Q: How can an antibody grip a largely helical surface where charged side chains sit among nonpolar ones, with loops alongside? The target is a transglycosylase SLT domain-containing protein from Bartonella, possibly a single domain of it, and the binder is an antibody Fv.

Target sequence: MPESFLERVAMIESKGNPNARNSKSSAGGLYQFLDSTAKQYQLNNKFDPFQATDAMARLTKNNMRYLATALGREPSQAELYLAHQQGPAGAVKLSKIPM

Starting Fv: VH: EVQLVQSGAEVKKPGASVKVSCKASGYTFTYYMMHWVRQAPGQGLEWIGGIFPIDGLAKYRRKFQGRVTMTADTSTSTVYMELSSLRSEDTAVYYCTRDSVYSSPYALDYWGQGTLVTVSS VL: DVQVTQSPSSLSASVGDRVTITCRSSQSLLSKFQGNLLSWYLHKPGKAPQLLIYGASNRFSGVPDRFSGSGSGTDFTLTISSLQPEDFATYYCLQQLLPPLTFGQGTKVEIK

Backbone model:
């Protein structure tokens, strides 16, 4: 997994702050995991930057497989970020819109 | 302790359909893509398609498009493959296999025991 | 579609021999994010295939040290350093870069 992509997501989501919290949702930590997504990826402490980065790497690998399967090509970094934002099914739908 | 247990052998006539099941245990079913691969007598391994159990997204090899349907039942941790309009060349052993996409570089790490489907007139 | 071609189609060897099998892909299997998406399998009649090597060079859990994989891009090799009686089987490479997933045609390793 490219470290630059994970670093970029961390900067976008939390400005690199592993203690960041969202006031409107359960999103928290370096990558702003929701509690439900943290559970899905067996992330016990989303505020631990090493655990969060490992879970984010696994989530991104899963999204890559899903996008590649649905699109028939390797996804771009923009499409991977869109899958982080919208979920991989949402990213597929938006990626199939021409132009 | 990952196990994939498939349904038993089937004998079918040309034109019929067959539905093979694959029950998963020992892991979180919805985390892993599942594939179906077959081997006809004297032939190599051939990928048929795969399914993401989390939402049912499936992709099929073009030659099977229109004849194959893959489904997943998360309540029983079971994947199904249904192949219709059977021909004699569909005689093969059919395997389900788990994609290791969740936790390691991609590979087909665990396999079911295989299901022999015989299509004869 | 991505095609993979194995060489040789079959070979005869004795216990203790060093065996090499090659897999060539019609396009690079090196993913920007995941390395080489090439895996090797062992298959015996009446049994399910078994994963040996993933990511071109990583041994799967429980696979003996005599199995090793190498290569990158389009050219890959499976090596069995000292063939054992249980290694007489058919070996397949698989590309997983893009669907459809495609296996090589297989390499049958037979006892001499």
């Amino acid at each position: 997994m490219p470290e630059s992509f994970l670093e970029r997501v961390a900067m976008i989501e939390s400005k690199g702050n592993p203690n960041a919290r969202n006031s409107k949702s359960s999103a928290g930590g370096l990558y702003q995991f929701l509690d439900s997504t943290a559970k899905q990826y067996q992330l016990n402490n989303k505020f631990d930057p090493f655990q969060a980065t490992d879970a984010m790497a696994r989530l991104t690998k899963n999204n890559m497989r899903y996008l590649a399967t649905a699109l028939g090509r390797e996804p771009s970094q923009a499409e991977l970020y869109l899958a982080h934002q919208q979920g991989p099914a949402g990213a597929v739908k938006l990626s199939k819109i021409p132009m | 302790e990952v196990q994939l247990v498939q349904s038993g052998a089937e004998v079918k006539k040309p034109g019929a359909s067959v539905k093979v099941s694959c029950k998963a245990s020992g892991y979180t079913f919805t985390y892993y893509m599942m594939h179906w691969v077959r081997q006809a007598p004297g032939q190599g391994l051939e990928w048929i398609g795969g399914i993401f159990p989390i939402d049912g997204l499936a992709k099929y090899r073009r030659k099977f498009q229109g004849r194959v349907t893959m489904t997943a039942d998360t309540s029983t941790s079971t994947v199904y493959m249904e192949l219709s309009s059977l021909r004699s060349e569909d005689t093969a052993v059919y395997y389900c296999t788990r994609d290791s996409v969740y936790s390691s570089p991609y590979a087909l790490d665990y396999w079911g025991q295989g299901t022999l489907v015989t299509v004869s007139s | 579609d991505v095609q993979v071609t194995q060489s040789p189609s079959s070979l005869s060897a004795s216990v203790g021999d060093r065996v090499t099998i090659t897999c060539r892909s019609s396009q690079s299997l090196l993913s920007k994010f995941q390395g080489n998406l090439l895996s090797w399998y062992l298959h015996k009649p009446g049994k399910a295939p078994q994963l040996l090597i993933y990511g071109a060079s990583n041994r799967f859990s429980g696979v003996p040290d005599r199995f090793s994989g190498s290569g990158s891009g389009t050219d890959f090799t499976l090596t069995i350093s000292s063939l054992q009686p249980e290694d007489f089987a058919t070996y397949y490479c698989l590309q997983q870069l893009l669907p459809p997933l495609t296996f090589g045609q297989g390499t049958k390793v037979e006892i001499k």

A: It has to cover nonpolar surface while compensating polar groups for the water they lose. Every structure discussed here, and every gain, loss or lack of change, is computed rather than measured. Binder residues carry a VH or VL label, and numbering runs sequentially along each chain.

Q: What does VL Leu98Gln do? This CDR-L3 leucine rests against target Arg73.

A: The substitution is expected to hurt, so the starting design remains the reference, the best design so far. The glutamine cannot be placed reliably, which leaves the cause uncertain. A polar amide may be a poorer partner for the arginine's hydrocarbon stem.

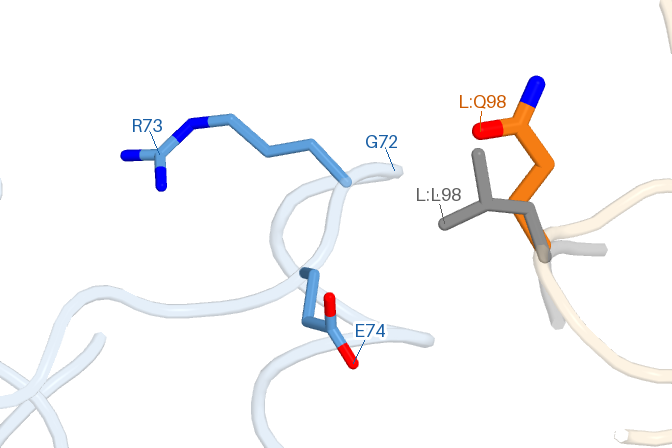
VL Leu98Gln near target Gly72, Arg73 and Glu74, with the old side chain gray, the new one orange and target residues blue. Here and below, any dashes link polar atoms that lie close in one sampled model; some don't hold up in repeat predictions, and the text doesn't count them.

Q: VH Asp99, in CDR-H3, forms a salt bridge with target Arg65. What about VH Asp99Glu?

A: Predicted affinity increases, and this variant becomes the reference. Glutamate keeps the salt bridge and also lies against Arg65, while VL Lys32 gains packing and a backbone hydrogen bond with target Glu74. The extra methylene probably lets the acid meet the arginine more comfortably.

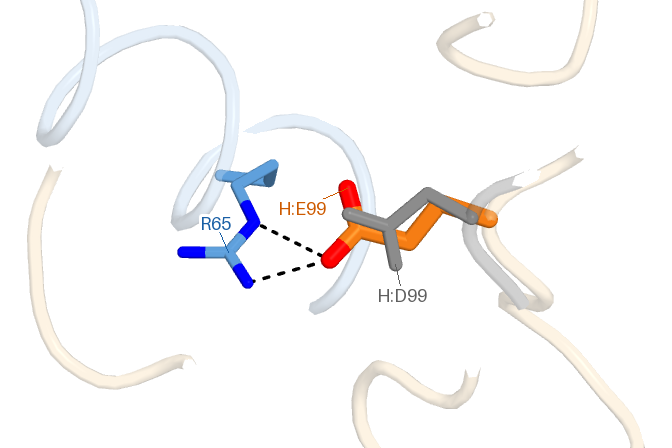
VH Asp99Glu beside target Arg65.

Q: And VL Phe33Tyr? That CDR-L1 ring sits against target Pro2, Met64, Gln77 and Leu80.

A: It comes out ahead in the prediction and is carried forward. The tyrosine still contacts Pro2, Met64 and Leu80, and now hydrogen-bonds to the backbone of target Pro75 and Gln77. A ring tipped with a hydroxyl seems well suited to a nonpolar patch edged by backbone polar groups.

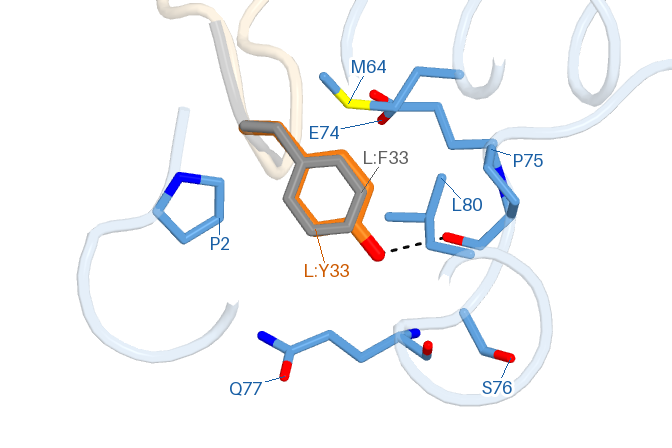
VL Phe33Tyr among target Pro2, Met64, Pro75, Gln77 and Leu80.

Q: In the same loop, VL Ser31 hydrogen-bonds to target Glu74. How does VL Ser31Met fare?

A: Predicted binding is much weaker, so serine stays. Methionine touches Glu74 without the hydrogen bond. VL Lys32 also loses its contacts with Glu74, and VL Tyr33 its bond to target Pro75. The small hydroxyl side chain likely helps seat this whole stretch of loop.

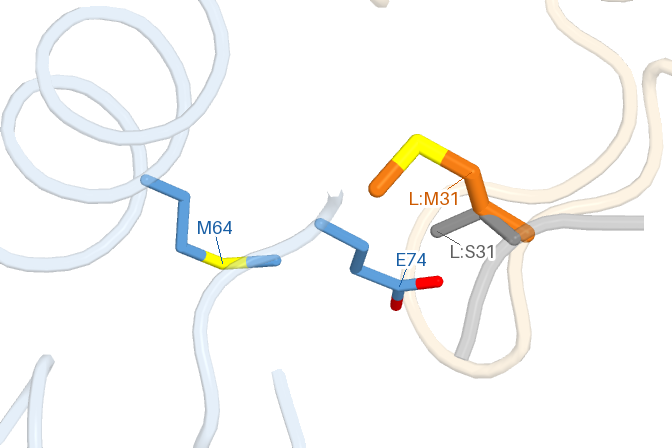
VL Ser31Met with target Met64 and Glu74.

Q: What if VH Tyr31Thr and VH Asp55Val come together? The CDR-H1 tyrosine leans on target Gln40 and bonds to the backbone of Gln40 and Tyr41. The CDR-H2 aspartate touches and hydrogen-bonds to target Tyr66.

A: The pair is disfavored by the calculation, and neither is kept. Threonine contacts target Arg58 instead, valine only grazes target Tyr41 and Asn62, and VH Phe52 loses contact with target Thr69. Both substituted positions give up hydrogen bonds, so either or both could be responsible.

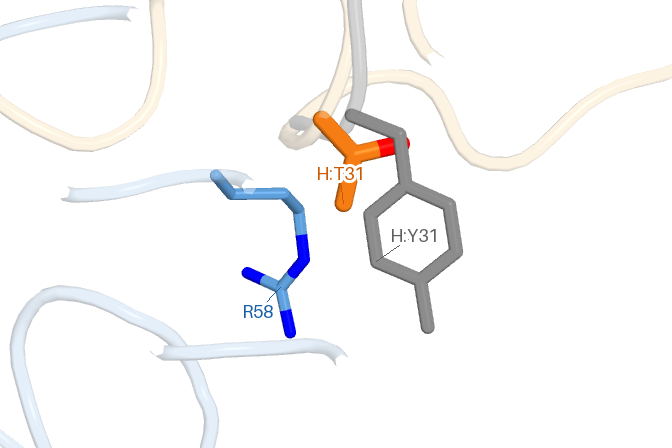
VH Tyr31Thr near target Arg58, with the old binder laid onto the new pose.

Q: How about VH Glu99Asp with VL Leu97Lys? The glutamate has its salt bridge and packing with target Arg65, and the CDR-L3 leucine lies against target Glu74.

A: This variant comes out far behind in the prediction, and the reference stands. Neither new side chain has a dependable modelled position. Undoing the earlier gain at VH position 99 plausibly contributes, but this pair cannot separate the two effects.

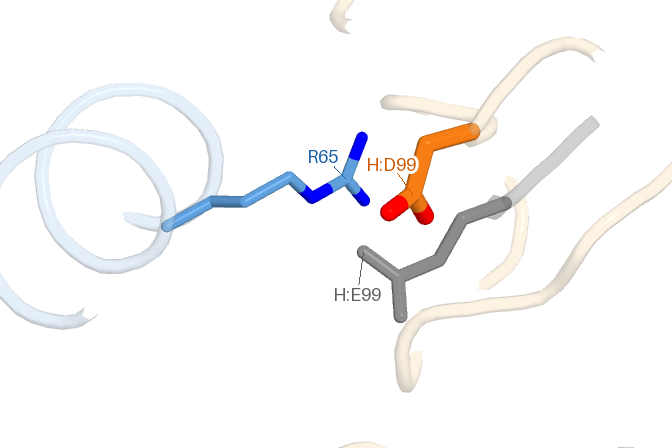
VH Glu99Asp beside target Arg65.

Q: What happens with VL Tyr33Leu? The tyrosine covers target Pro2, Met64 and Leu80 and bonds to the backbone of Pro75 and Gln77.

A: Predicted affinity decreases, so tyrosine is retained. Leucine still meets Pro2 and Met64, and its backbone bonds to that of target Met1. However, the Leu80 contact and the hydroxyl's bonds disappear, as does the packing of VL Lys32 against target Glu74. Nonpolar character alone apparently cannot replace tyrosine's reach and polar tip.

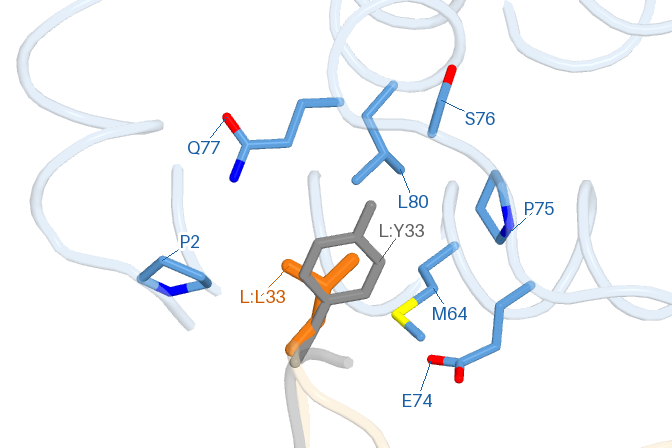
VL Tyr33Leu among target Pro2, Met64, Pro75, Gln77 and Leu80.

Q: VH Tyr102, in CDR-H3, rests on target Tyr41 and Arg58. What does VH Tyr102Gly do?

A: Predicted binding is about the same, and the reference is kept. Glycine only brushes target Arg58 and Lys61. Elsewhere, VL Tyr33 picks up contact with target Met1, and VH Tyr31 loses its bond to target Gln40. The ring may contribute little on balance, despite its size.

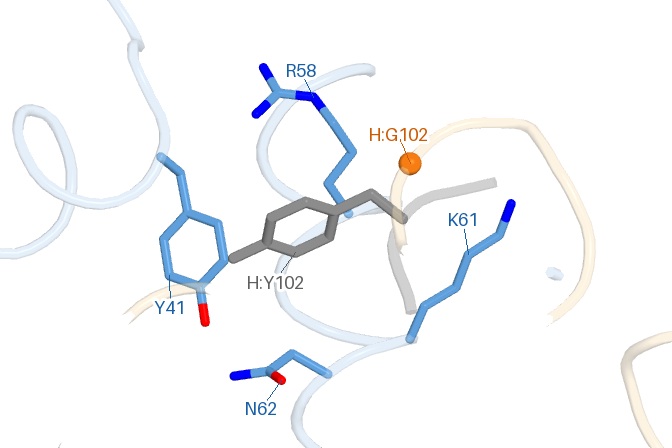
VH Tyr102Gly with target Tyr41, Arg58, Lys61 and Asn62.

Q: What about VH Leu57Phe with VL Gln96Leu? The CDR-H2 leucine contacts target Tyr66 and Ala70, while the CDR-L3 glutamine bonds through its backbone to target Arg65.

A: The pair is favored by the calculation, and both enter the reference. Phenylalanine keeps the leucine's contacts and adds target Thr69. VL Leu96 preserves the backbone bond, which needs no particular side chain. VL Tyr33 gains packing with target Gln77, while VL Gln34 leaves target Met64. Broader coverage of the helix by the ring is a plausible reason, but neither substitution can be credited alone.

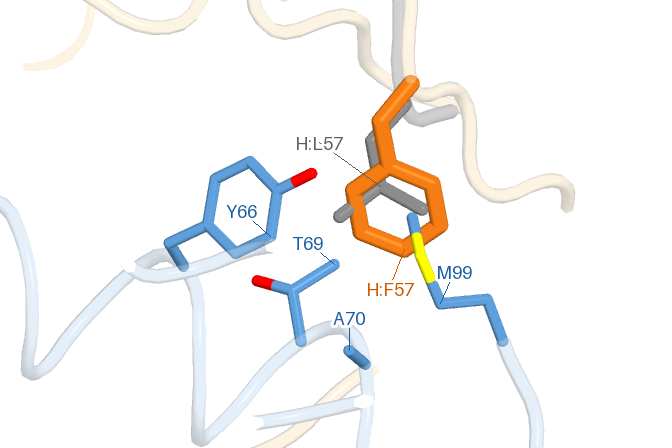
VH Leu57Phe near target Tyr66, Thr69 and Ala70.

Q: VL Leu98 now lies against target Gly72 and Arg73. How does VL Leu98Ile compare?

A: It comes out level in the prediction and is not adopted. Isoleucine touches the same residues, and VH Tyr102 gains packing and a hydrogen bond with target Asn62. Taken with the glutamine variant, this suggests that nonpolar character matters more here than exact branching.

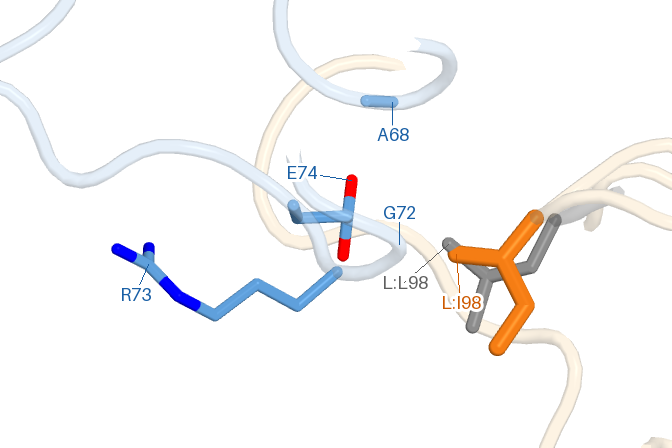
VL Leu98Ile with target Ala68, Gly72, Arg73 and Glu74.

Q: And VL Leu37Gln, where the CDR-L1 leucine only skims target Arg65?

A: Predicted affinity is essentially unchanged, so leucine stays. Glutamine makes no consistent target contact. VL Gln34 regains target Met64 as VL Tyr33 loses its packing with target Gln77. This position is probably too peripheral for the change in polarity to matter.

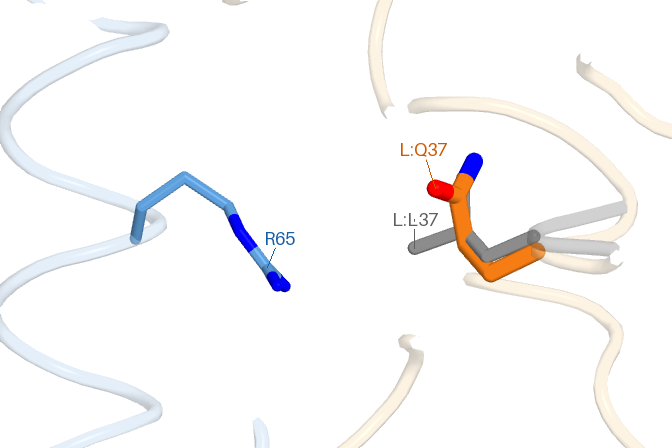
VL Leu37Gln near target Arg65.

Q: VL Pro99, in CDR-L3, sits against target Thr69. What follows from VL Pro99Thr?

A: It is expected neither to help nor to hurt, and the reference holds. Threonine makes only glancing contact with Thr69, while VH Lys59 gains a hydrogen bond to that residue's backbone. The two changes may offset each other.

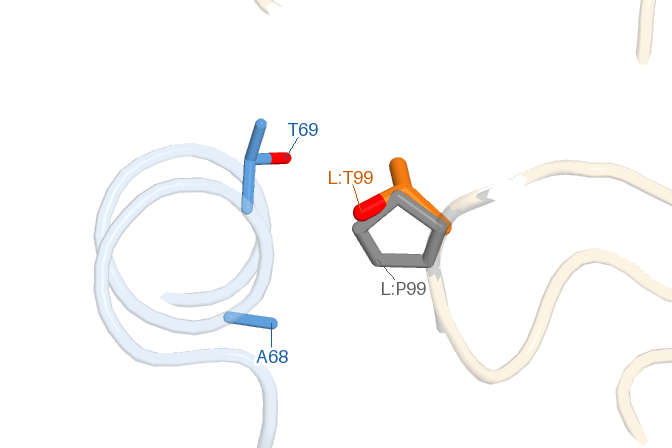
VL Pro99Thr beside target Ala68 and Thr69.

Q: What does VL Leu97Lys do by itself? The leucine still rests on target Glu74.

A: The calculation shows no clear preference, so leucine is kept. Lysine maintains the packing and adds a salt bridge with Glu74, and VH Tyr102 gains contacts with target Lys61 and Asn62. The salt bridge may only repay the cost of taking water from the charges. The earlier paired loss thus seems more likely to stem from VH Glu99Asp or from the combination, though the reference has since changed.

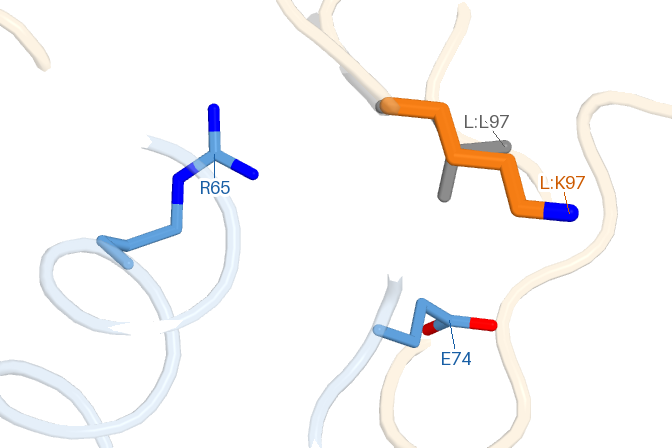
VL Leu97Lys with target Arg65 and Glu74.

Q: VL Leu101, also in CDR-L3, has marginal contact with target Arg65. What about VL Leu101Arg?

A: Predicted binding is weaker, and the substitution is dropped. The arginine hydrogen-bonds to target Thr69 but brings its positive charge close to Arg65. Some packing is gained elsewhere, while VH Val101 loses touch with target Lys61. Repulsion between the arginines probably outweighs the additions.

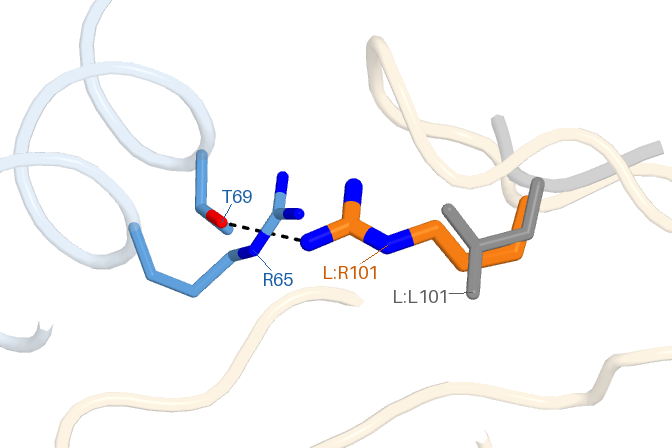
VL Leu101Arg near target Arg65 and Thr69.

Q: And VH Asp55Ile? The aspartate lies against target Tyr66 and hydrogen-bonds to it.

A: Predicted affinity decreases sharply, so aspartate stays. Isoleucine still touches Tyr66 but cannot make the bond. New contacts from VH Thr28 to target Gln42 and from VH Tyr31 to target Tyr41 do not compensate. Tyr66 appears to need a polar partner here, which also fits the earlier variant containing valine.

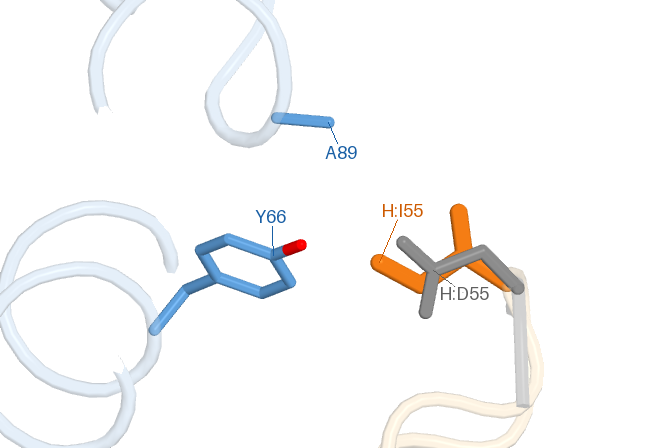
VH Asp55Ile with target Tyr66 and Ala89.

Q: Which design is best overall?

A: It is the one carrying VH Leu57Phe, VH Asp99Glu, VL Phe33Tyr and VL Gln96Leu. It comes out far ahead of the start in the prediction, with moderate confidence in its modelled interface.

Its sequence: VH: EVQLVQSGAEVKKPGASVKVSCKASGYTFTYYMMHWVRQAPGQGLEWIGGIFPIDGFAKYRRKFQGRVTMTADTSTSTVYMELSSLRSEDTAVYYCTRESVYSSPYALDYWGQGTLVTVSS VL: DVQVTQSPSSLSASVGDRVTITCRSSQSLLSKYQGNLLSWYLHKPGKAPQLLIYGASNRFSGVPDRFSGSGSGTDFTLTISSLQPEDFATYYCLQLLLPPLTFGQGTKVEIK

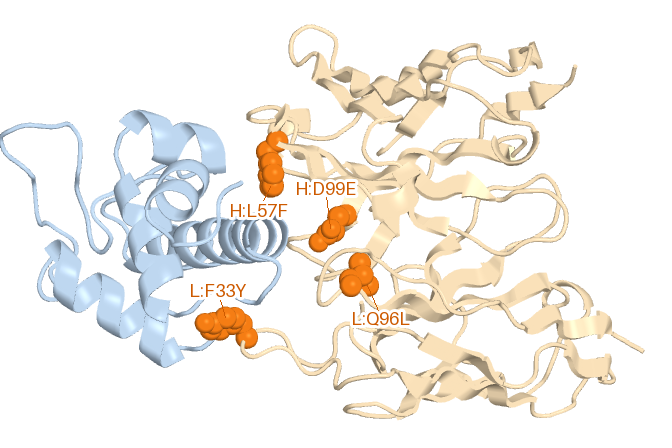
The whole final complex, with the target pale blue, the binder pale orange and the side chains that differ from the start as orange spheres.

Q: What does this target want from a binder?

A: The predictions favor well-fitted polar partners set among nonpolar contacts. On the target's helix, Arg65 is better served by glutamate than aspartate at VH 99, and Tyr66 by a hydrogen-bonding aspartate at VH 55. Around the adjoining loop, they favor a small serine at VL 31 for target Glu74, and a tyrosine at VL 33 that covers the nonpolar patch while bonding to backbone. Leucine or isoleucine suits VL 98, and VH Phe57 and VL Leu96 are favored as a pair.

VH 102 and VL 37, 97 and 99 each tolerate the single substitution tried. The calculation disfavors replacing VH Asp55 or VL Ser31 with nonpolar side chains, trading the VL 33 ring for leucine, putting glutamine at VL 98, and placing a positive charge at VL 101 beside target Arg65.